# Mutating a minibinder against an actinomycete thioesterase domain-containing protein

The starting design was a 91-residue minibinder that laid one strand alongside a strand of its target, a thioesterase domain-containing protein from Actinomycetes, and rested its fourth helix on a neighboring helix and loop.

Target sequence: MPNIMLGPMRVDGAYEGEQLTRRMGIEIVTCEPGLVVGTMPISGNRQPVGILHGGANAVLAETLGSLAAFLHAGPGGNAVGVDLSCTHHRWVSSGTVTGVCRPLGERQAMASYEIVITDDSGNRTCTARLTCAVRRGDRRGPGGRTAPRRRPAQDQPRRTEHR

Starting binder: HKRVLRLGGQEIEEDDTLDEVLRKVIAMIKENFGATVDFEGFKKVVEDAMRTGDVKEMIRNLGKLLPGNDEDLAYYVVVLLLVVMNFPASR

Modelled complex:
């Protein structure tokens, strides 16, 4: 039996082998409004002297924050990252880091997030902030009333190239 | 110890079967968006996409299973399903 087909879904489309987060071993373990958590191994993400590359923290932070903004935008909405900053506090030489993304503020047109990255001993290794421009989707729920217009004709034709 | 993925009010466990995952996603769709999705139809859409890798067709076909051919909700759900595919238990 082919064992590569035993997973619930293969995501290998035309660009599968080039997905940055897959190459880096980034995995999402919580994906909910107001909380996104993911992990990243140090193995495969080292800089030349053997510690975790600082840029890998940025990719983890961007990944978690972009997903958080996507959840906030909801169906029919859109979000794009516009500013990312990272402060690297500690070297990490082995094991796994965990990123926890929580909102600093989520509004109709803007959302900002703090991503705290910790090593497997629980030490904070990086603090990041991601700011996103947001357009929330229209909702025509039976009890709620929202603005009916969804998007102007000048809507951005493609979202940014994250993932 | 067993890892879980928390997704929209559901807990997807690392040893869930495909069917168990799909039923949890259907429950999430109903709980969060009030839309009912036929399990057998949903499973077929997912299985076809796993075979072809055609995400655009997956979105279109899932939309047909949703009230009003809701491709906006279908896109949203497909992105969440892709998150599930990267969860370690699915490897």
């Amino acid at each position: 039996m082919p064992n590569i087909m035993l997973g619930p879904m293969r995501v290998d489309g035309a660009y599968e082998g080039e997905q940055l987060t897959r190459r880096m071993g980034i995995e999402i373990v919580t994906c909910e409004p107001g909380l996104v958590v993911g992990t990243m191994p140090i193995s495969g993400n080292r800089q030349p002297v053997g510690i975790l590359h600082g840029g890998a923290n940025a990719v983890l932070a961007e990944t978690l924050g972009s997903l958080a903004a996507f959840l906030h935008a909801g169906p029919g909405g859109n979000a794009v990252g516009v500013d990312l900053s990272c402060t690297h506090h500690r070297w990490v030489s082995s094991g796994t880091v965990t990123g926890v993304c929580r909102p600093l503020g989520e509004r109709q047109a803007m959302a900002s997030y703090e991503i705290v990255i910790t090593d497997d001993s629980g030490n904070r290794t990086c603090t990041a902030r991601l700011t996103c421009a947001v357009r929330r989707g229209d909702r025509r729920g039976p009890g709620g009333r929202t603005a009916p217009r969804r998007r102007p004709a000048q809507d951005q034709p493609r979202r940014t190239e994250h993932r | 110890h067993k890892r879980v993925l928390r997704l929209g009010g559901q807990e997807i466990e690392e040893d869930d079967t495909l069917d168990e995952v799909l039923r949890k996603v259907i429950a999430m769709i109903k709980e969060n968006f009030g839309a009912t999705v036929d399990f057998e139809g949903f499973k077929k859409v997912v299985e076809d996409a796993m075979r072809t890798g055609d995400v655009k067709e997956m979105i279109r076909n899932l939309g047909k299973l949703l009230p009003g051919n809701d491709e906006d909700l279908a896109y949203y759900v497909v992105v969440l399903l892709l998150v599930v595919m990267n969860f370690p238990a699915s490897r």

All structures and binding effects described here were computed, and none was measured at the bench.

Along the strand, binder Arg6 formed backbone hydrogen bonds with target Val29 and Cys31, flanked by binder Leu5 and Leu7. Nearby, binder Arg3 paired with target Glu27. From the fourth helix, Tyr76 and its neighbors covered a largely nonpolar target patch of Phe70, Leu71, Gly74 and Pro75.

Each step mutated the parent, meaning the best binder so far.

## Step 1: R3D, R51T and Y76M

Arg3 made the salt bridge to target Glu27, Arg51 had no stable contact, and Tyr76 covered the nonpolar patch. The calculation strongly disfavored the combination.

Met76 reached the same target residues, but the pose moved and the salt bridge vanished. Putting an acid near target Glu27 plausibly contributed, although the mutations were not tested separately.

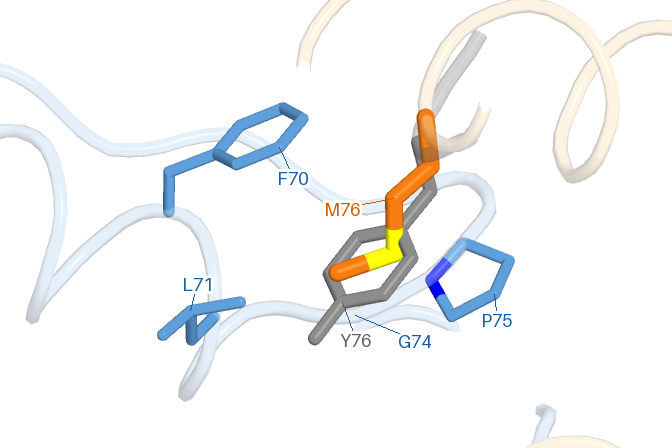
Y76M near target Phe70, Leu71, Gly74 and Pro75, with the old side chain gray, the new one orange and target residues blue. Throughout, dashed lines are the polar contacts of just the one model drawn; the text goes by what most predictions agree on, which may be fewer bonds.

## Step 2: Y75F

Tyr75 leaned on target Phe70. Removing just its hydroxyl was predicted to diminish binding sharply.

Phe75 spread onto target Leu71, Gly74 and Pro75, and its helix gained other contacts. However, the binder shifted: Arg6 and Leu7 lost target Cys31, and Phe33 lost target Pro75. The extra helix packing may have come at the expense of strand pairing.

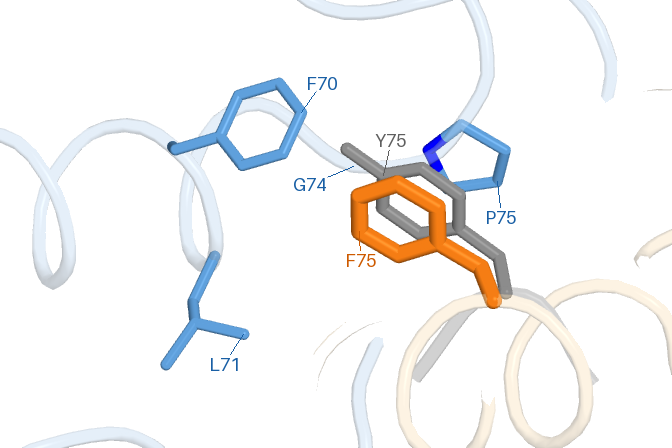
Y75F near target Phe70, Leu71, Gly74 and Pro75, with the parent overlaid on the new pose.

## Step 3: L5D

Leu5 lay against target Ile28, Val29 and Thr30. Aspartate was heavily disfavored, and the variant could not be placed reliably on the target. Burying a charge between the strands probably costs too much lost hydration, besides giving up leucine's packing.

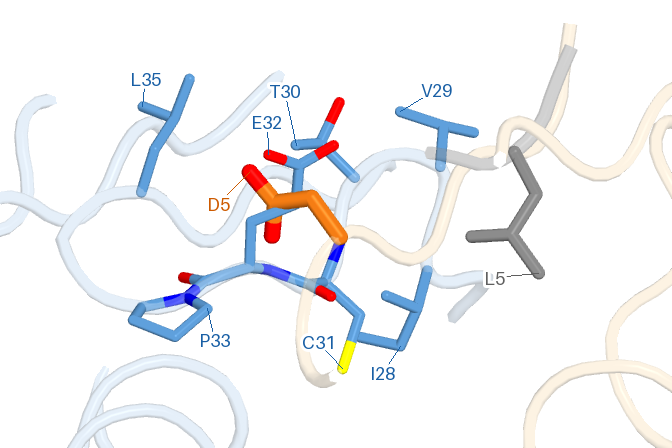
L5D overlaid on the parent's pose, near target Ile28, Val29 and Thr30.

## Step 4: S90M

Ser90, in the binder's tail, had no lasting target contact. Predicted binding stayed about level. The pose moved, but methionine found no partner either, which likely explains the indifference. The parent was kept.

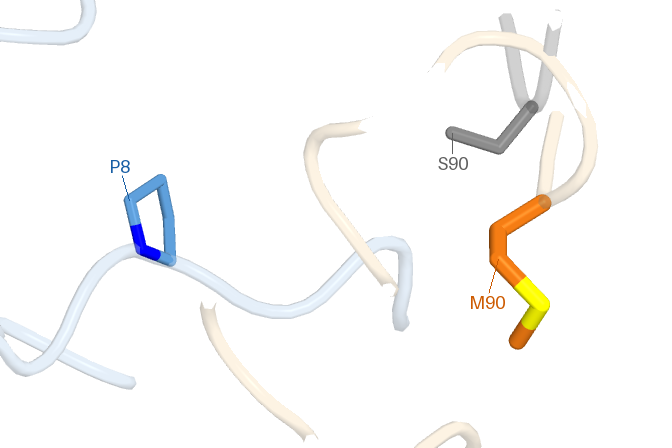
S90M with target Pro8.

## Step 5: M50A, R51E and Y76G

Met50 grazed target Met5, Arg51 lacked a steady partner, and Tyr76 sat on the nonpolar patch. A large loss of binding was predicted.

No dependable pose emerged. Glycine removes the ring and tends to destabilize helices, making Y76G a natural suspect, though M50A might also have loosened the fold.

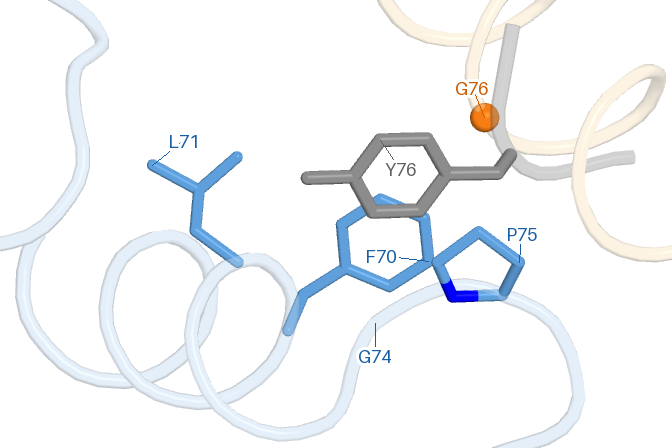
Y76G overlaid on the parent's pose, near target Phe70, Leu71, Gly74 and Pro75.

## Step 6: R6E, L80I and M85L

Besides its backbone bonds, Arg6 touched target Thr30 and Glu32. Leu80 brushed target Cys31, Phe70 and Leu71, while Met85 had no stable contact. This set was disfavored by the calculation.

Glu6 preserved the backbone bonds in a shifted pose but put a negative charge close to target Glu32, so repulsion is a reasonable guess. Ile80 brushed only target Phe70, which may also have mattered.

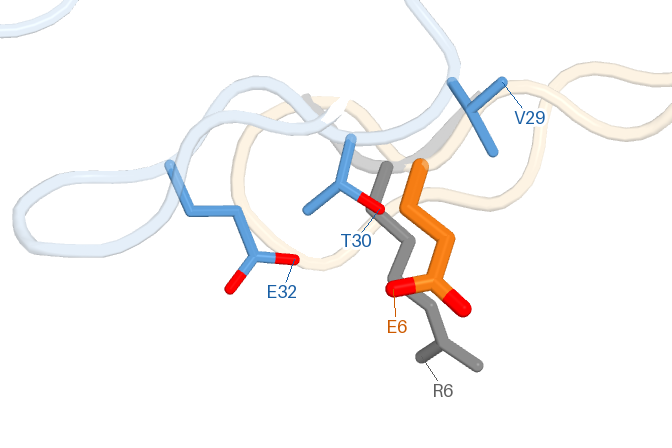
R6E beside target Val29, Thr30 and Glu32.

## Step 7: R6K, L7Y and L82F

Arg6 paired with the target strand, Leu7 rested on target Cys31, and Leu82 skimmed target Met9 and Val11. Together, the mutations were predicted to diminish binding greatly.

Tyr7 added target Pro33 and Phe82 settled on target Met9, but Lys6 lost the backbone bond to target Val29 and the contact with Thr30. As in step 2, new packing apparently failed to compensate for poorer strand pairing.

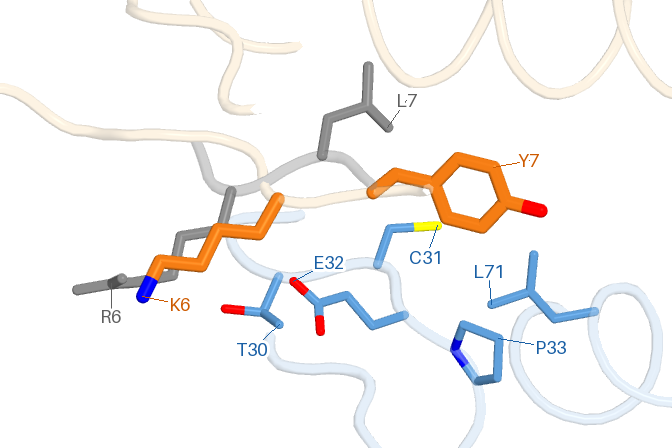
R6K and L7Y near target Thr30, Cys31, Glu32, Pro33 and Leu71.

## Step 8: G9H, M58W and Y76K

Gly9 just reached target Glu32, Met58 had no regular partner, and Tyr76 covered the patch around target Phe70. The calculation came down hard against this variant and gave no trustworthy pose. A charged lysine would suit that patch poorly, although either bulky substitution could share the blame.

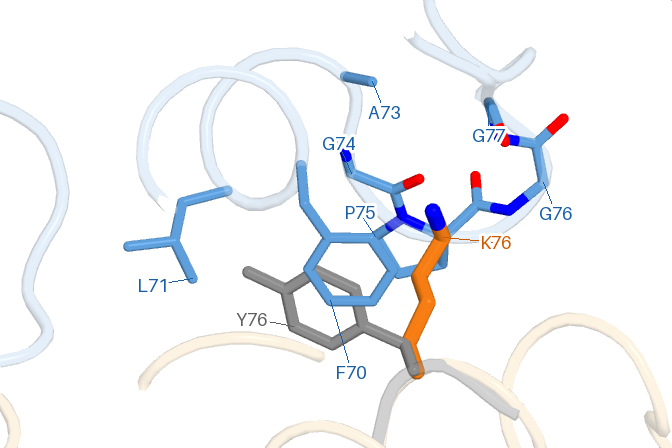
Y76K overlaid on the parent's pose, near target Phe70, Leu71, Gly74 and Pro75.

## Step 9: S90H

The uninvolved Ser90 became histidine, with essentially no change in predicted binding, and the parent stayed. His90 only grazed target Arg22. Binder Val83 slipped off target Cys31, suggesting that this contact was dispensable.

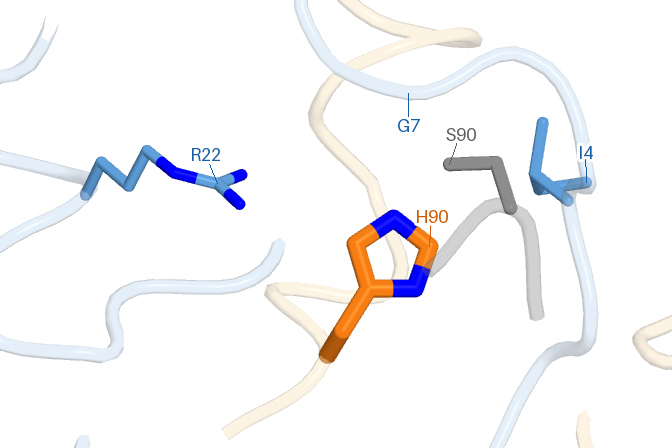
S90H near target Ile4, Gly7 and Arg22, with the parent overlaid on the new pose.

## Step 10: L7F, G9Y and L73K

Leu7 touched target Cys31, Gly9 lay at the fringe of target Glu32, and Leu73 rested on target Pro75. Predicted binding fell steeply.

Without a reliable pose, the cause remained open. Crowding near the strand and a charge against the target's proline are both plausible.

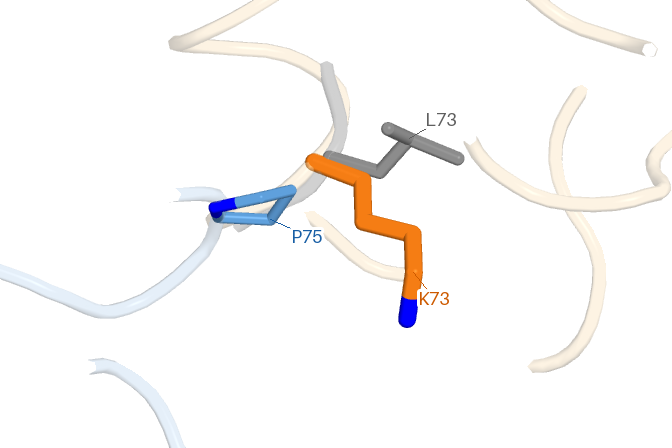
L73K overlaid on the parent's pose, beside target Pro75.

## Step 11: R6G, F33L and A49L

Arg6 bonded to the target strand, Phe33 met target Pro75, and Ala49 lightly touched target Met9. These mutations were strongly disfavored, leaving the binder's placement uncertain. Glycine can still make backbone bonds, but its flexibility may have undermined the strand, and the other mutations could have disturbed helix packing.

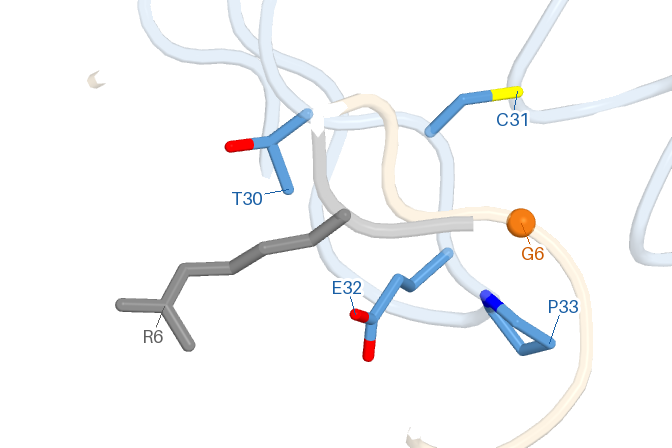
R6G overlaid on the parent's pose, near target Thr30, Cys31, Glu32 and Pro33.

## Step 12: R6K, V79A and L80F

Arg6 lay over target Thr30 and Glu32, Val79 pressed on target Phe70, and Leu80 skimmed target Cys31, Phe70 and Leu71. The prediction was for much weaker binding.

There was no credible pose to inspect. Both variants carrying Lys6 fared badly, but here a gap at binder position 79 or crowding at 80 could equally be responsible.

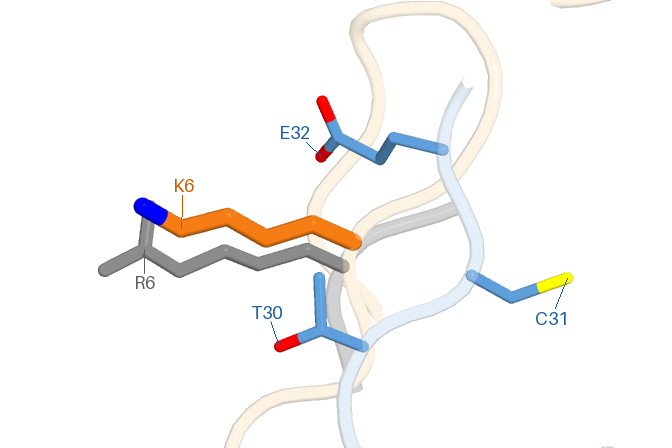
R6K overlaid on the parent's pose, near target Thr30, Cys31 and Glu32.

## Step 13: L73Q

Leu73 sat against target Pro75. Glutamine alone was predicted to diminish binding severely.

In the altered pose, Gln73 made only glancing contact with target Pro75, Gly76, Ala147 and Pro148. The proline ring seems to need a nonpolar partner, which also fits the lysine result in step 10.

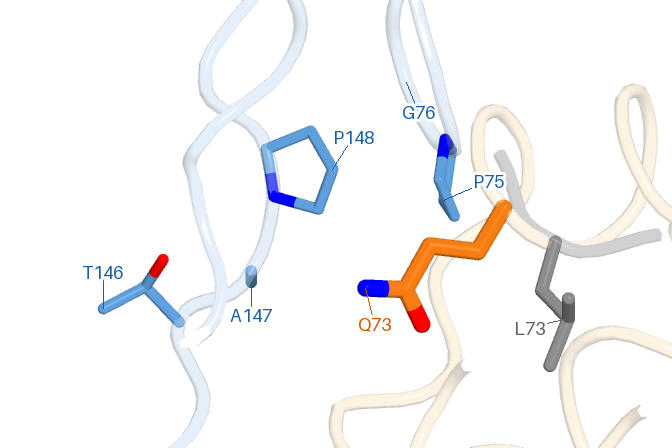
L73Q near target Pro75, Gly76, Ala147 and Pro148.

## Step 14: F87L

Phe87 made only faint contact with target Ile28. The calculation disfavored leucine by a wide margin.

Leu87 kept that faint contact, while the pose shifted and binder Leu7 left target Cys31. The local contacts do not explain so large an effect.

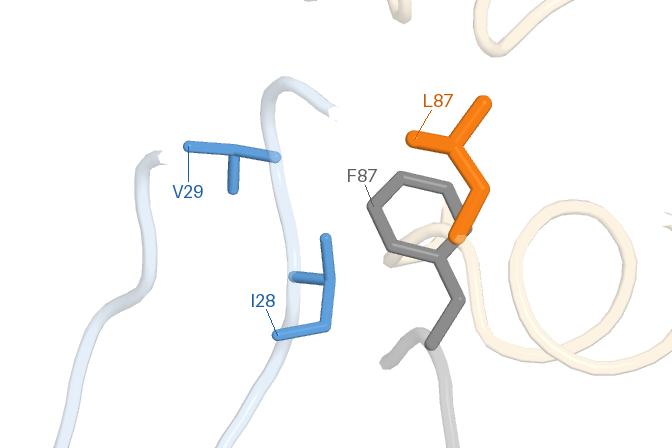
F87L beside target Ile28 and Val29.

## Step 15: G8Y

Gly8, in the loop just after the binder's strand, brushed target Cys31 and Glu32. Tyrosine was predicted to boost binding, and this variant became the parent.

Tyr8 formed a backbone hydrogen bond with target Cys31 and nestled against target Pro33 and Leu71. As the pose adjusted, binder Tyr76 gained a hydrogen bond to the backbone of target Leu71, and Val83 released target Cys31. The new residue probably helped by extending the strand pairing and linking it to the nonpolar patch.

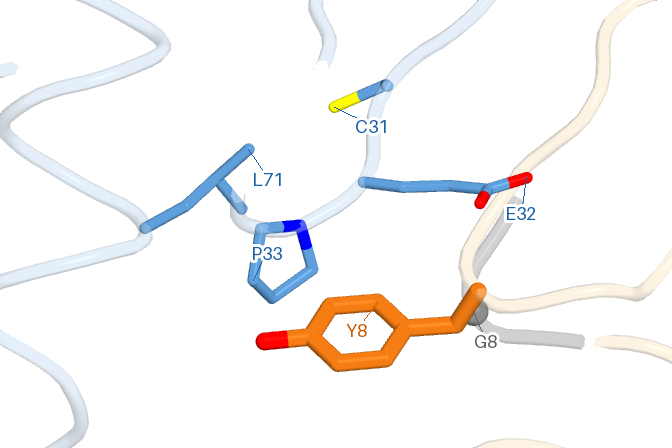
G8Y among target Cys31, Glu32, Pro33 and Leu71.

## Step 16: S90N

Ser90 still lacked a steady partner in the new parent. Asparagine was neither favored nor disfavored and was not retained. It made no lasting contact either, consistent with a position that contributes little.

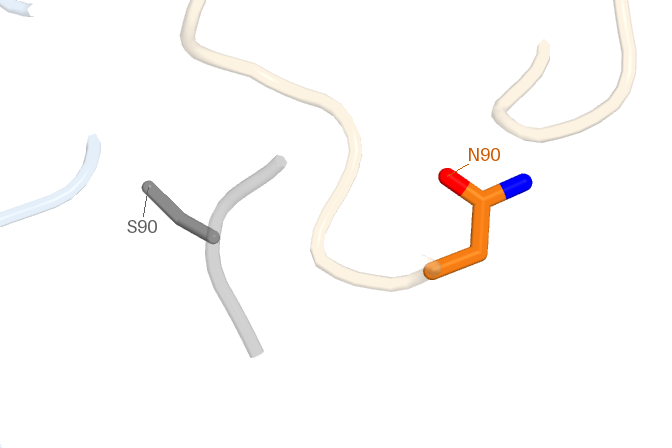
S90N, with the parent overlaid on the new pose.

## Step 17: F87E

Phe87 now grazed target Ile28 and Val29. Glutamate left predicted binding roughly unchanged, so the parent stood.

Glu87 lay against target Arg22 and hydrogen-bonded to it through the binder's backbone. That may have offset losing the ring, or Tyr8 may have made the design more tolerant than in step 14.

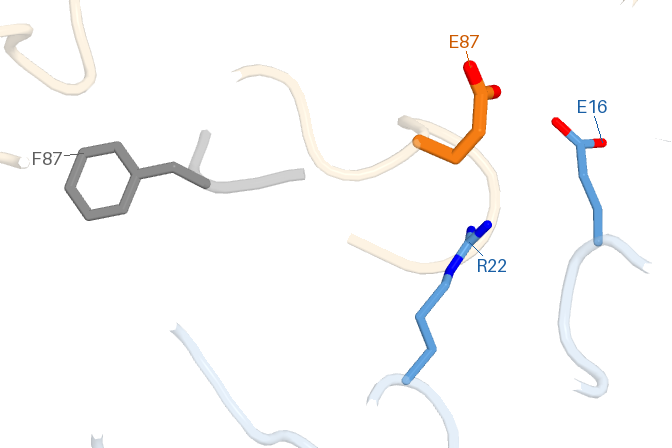
F87E near target Glu16 and Arg22, with the parent overlaid on the new pose.

## Step 18: M58F, P67E and L82M

Met58 in the third helix, Pro67 in a loop and Leu82 in the fourth helix all lacked stable target contacts in this parent. The calculation favored the trio, and it was carried forward.

Phe58 met target Ile4, Met82 met target Ile4 and Leu6, and Glu67 remained unengaged. In the shifted pose, binder Val79 gained target Leu6, and Val84 gained target Ile28 and Cys31. Binder Val83 left target Ile28, and Tyr76 lost its hydrogen bond to target Leu71. Covering the target's nonpolar N-terminal residues is the likely benefit, though no single mutation can be credited.

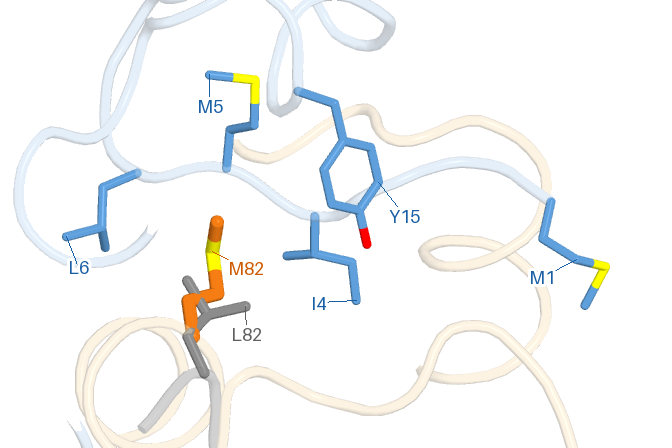
L82M near target Met1, Ile4, Met5, Leu6 and Tyr15.

## The resulting design

The best design carried G8Y, M58F, P67E and L82M. The calculation strongly favored it over the start and modelled its interface with confidence.

Final binder: HKRVLRLYGQEIEEDDTLDEVLRKVIAMIKENFGATVDFEGFKKVVEDAMRTGDVKEFIRNLGKLLEGNDEDLAYYVVVLLMVVMNFPASR

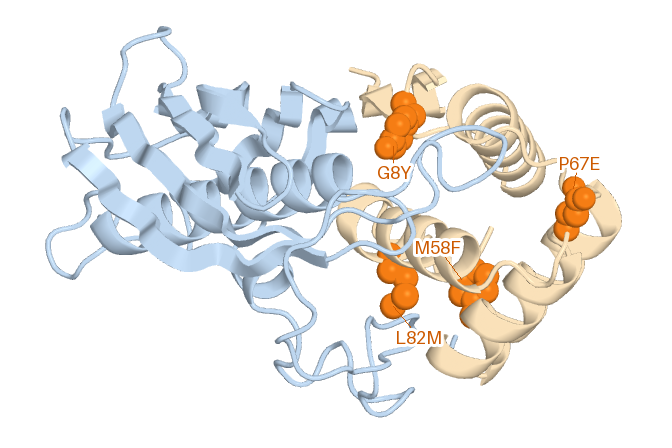
The final complex, with the target pale blue, the binder pale orange and side chains that differ from the start as orange spheres.

## What this target wants from a binder

The predictions favored intact backbone pairing with target Val29 and Cys31, supported by a nonpolar residue at binder position 5, arginine at 6, leucine at 7 and tyrosine at 8. They also favored nonpolar cover for target Phe70, Leu71 and Pro75, supplied by binder Phe33, Leu73, Tyr76, Val79 and Leu80. Of those, only Leu73 was tested alone, although every combination replacing Tyr76 fared badly.

Large hydrophobic side chains at binder positions 58 and 82, facing target Ile4 and Leu6, were favored as part of a set. At the rim, the best model paired binder Arg3 with target Glu27, Asp70 with target Arg139, and Asn86 with target Arg22. Binder position 90 made little difference.

The predictions argued against aspartate at binder position 5, polar residues at 73 and removal of the Tyr75 hydroxyl, and more tentatively against acids facing target Glu27 or Glu32. Binder Phe87 deserved caution despite its slight contact. Added packing was favored only in designs that kept the strand pairing intact.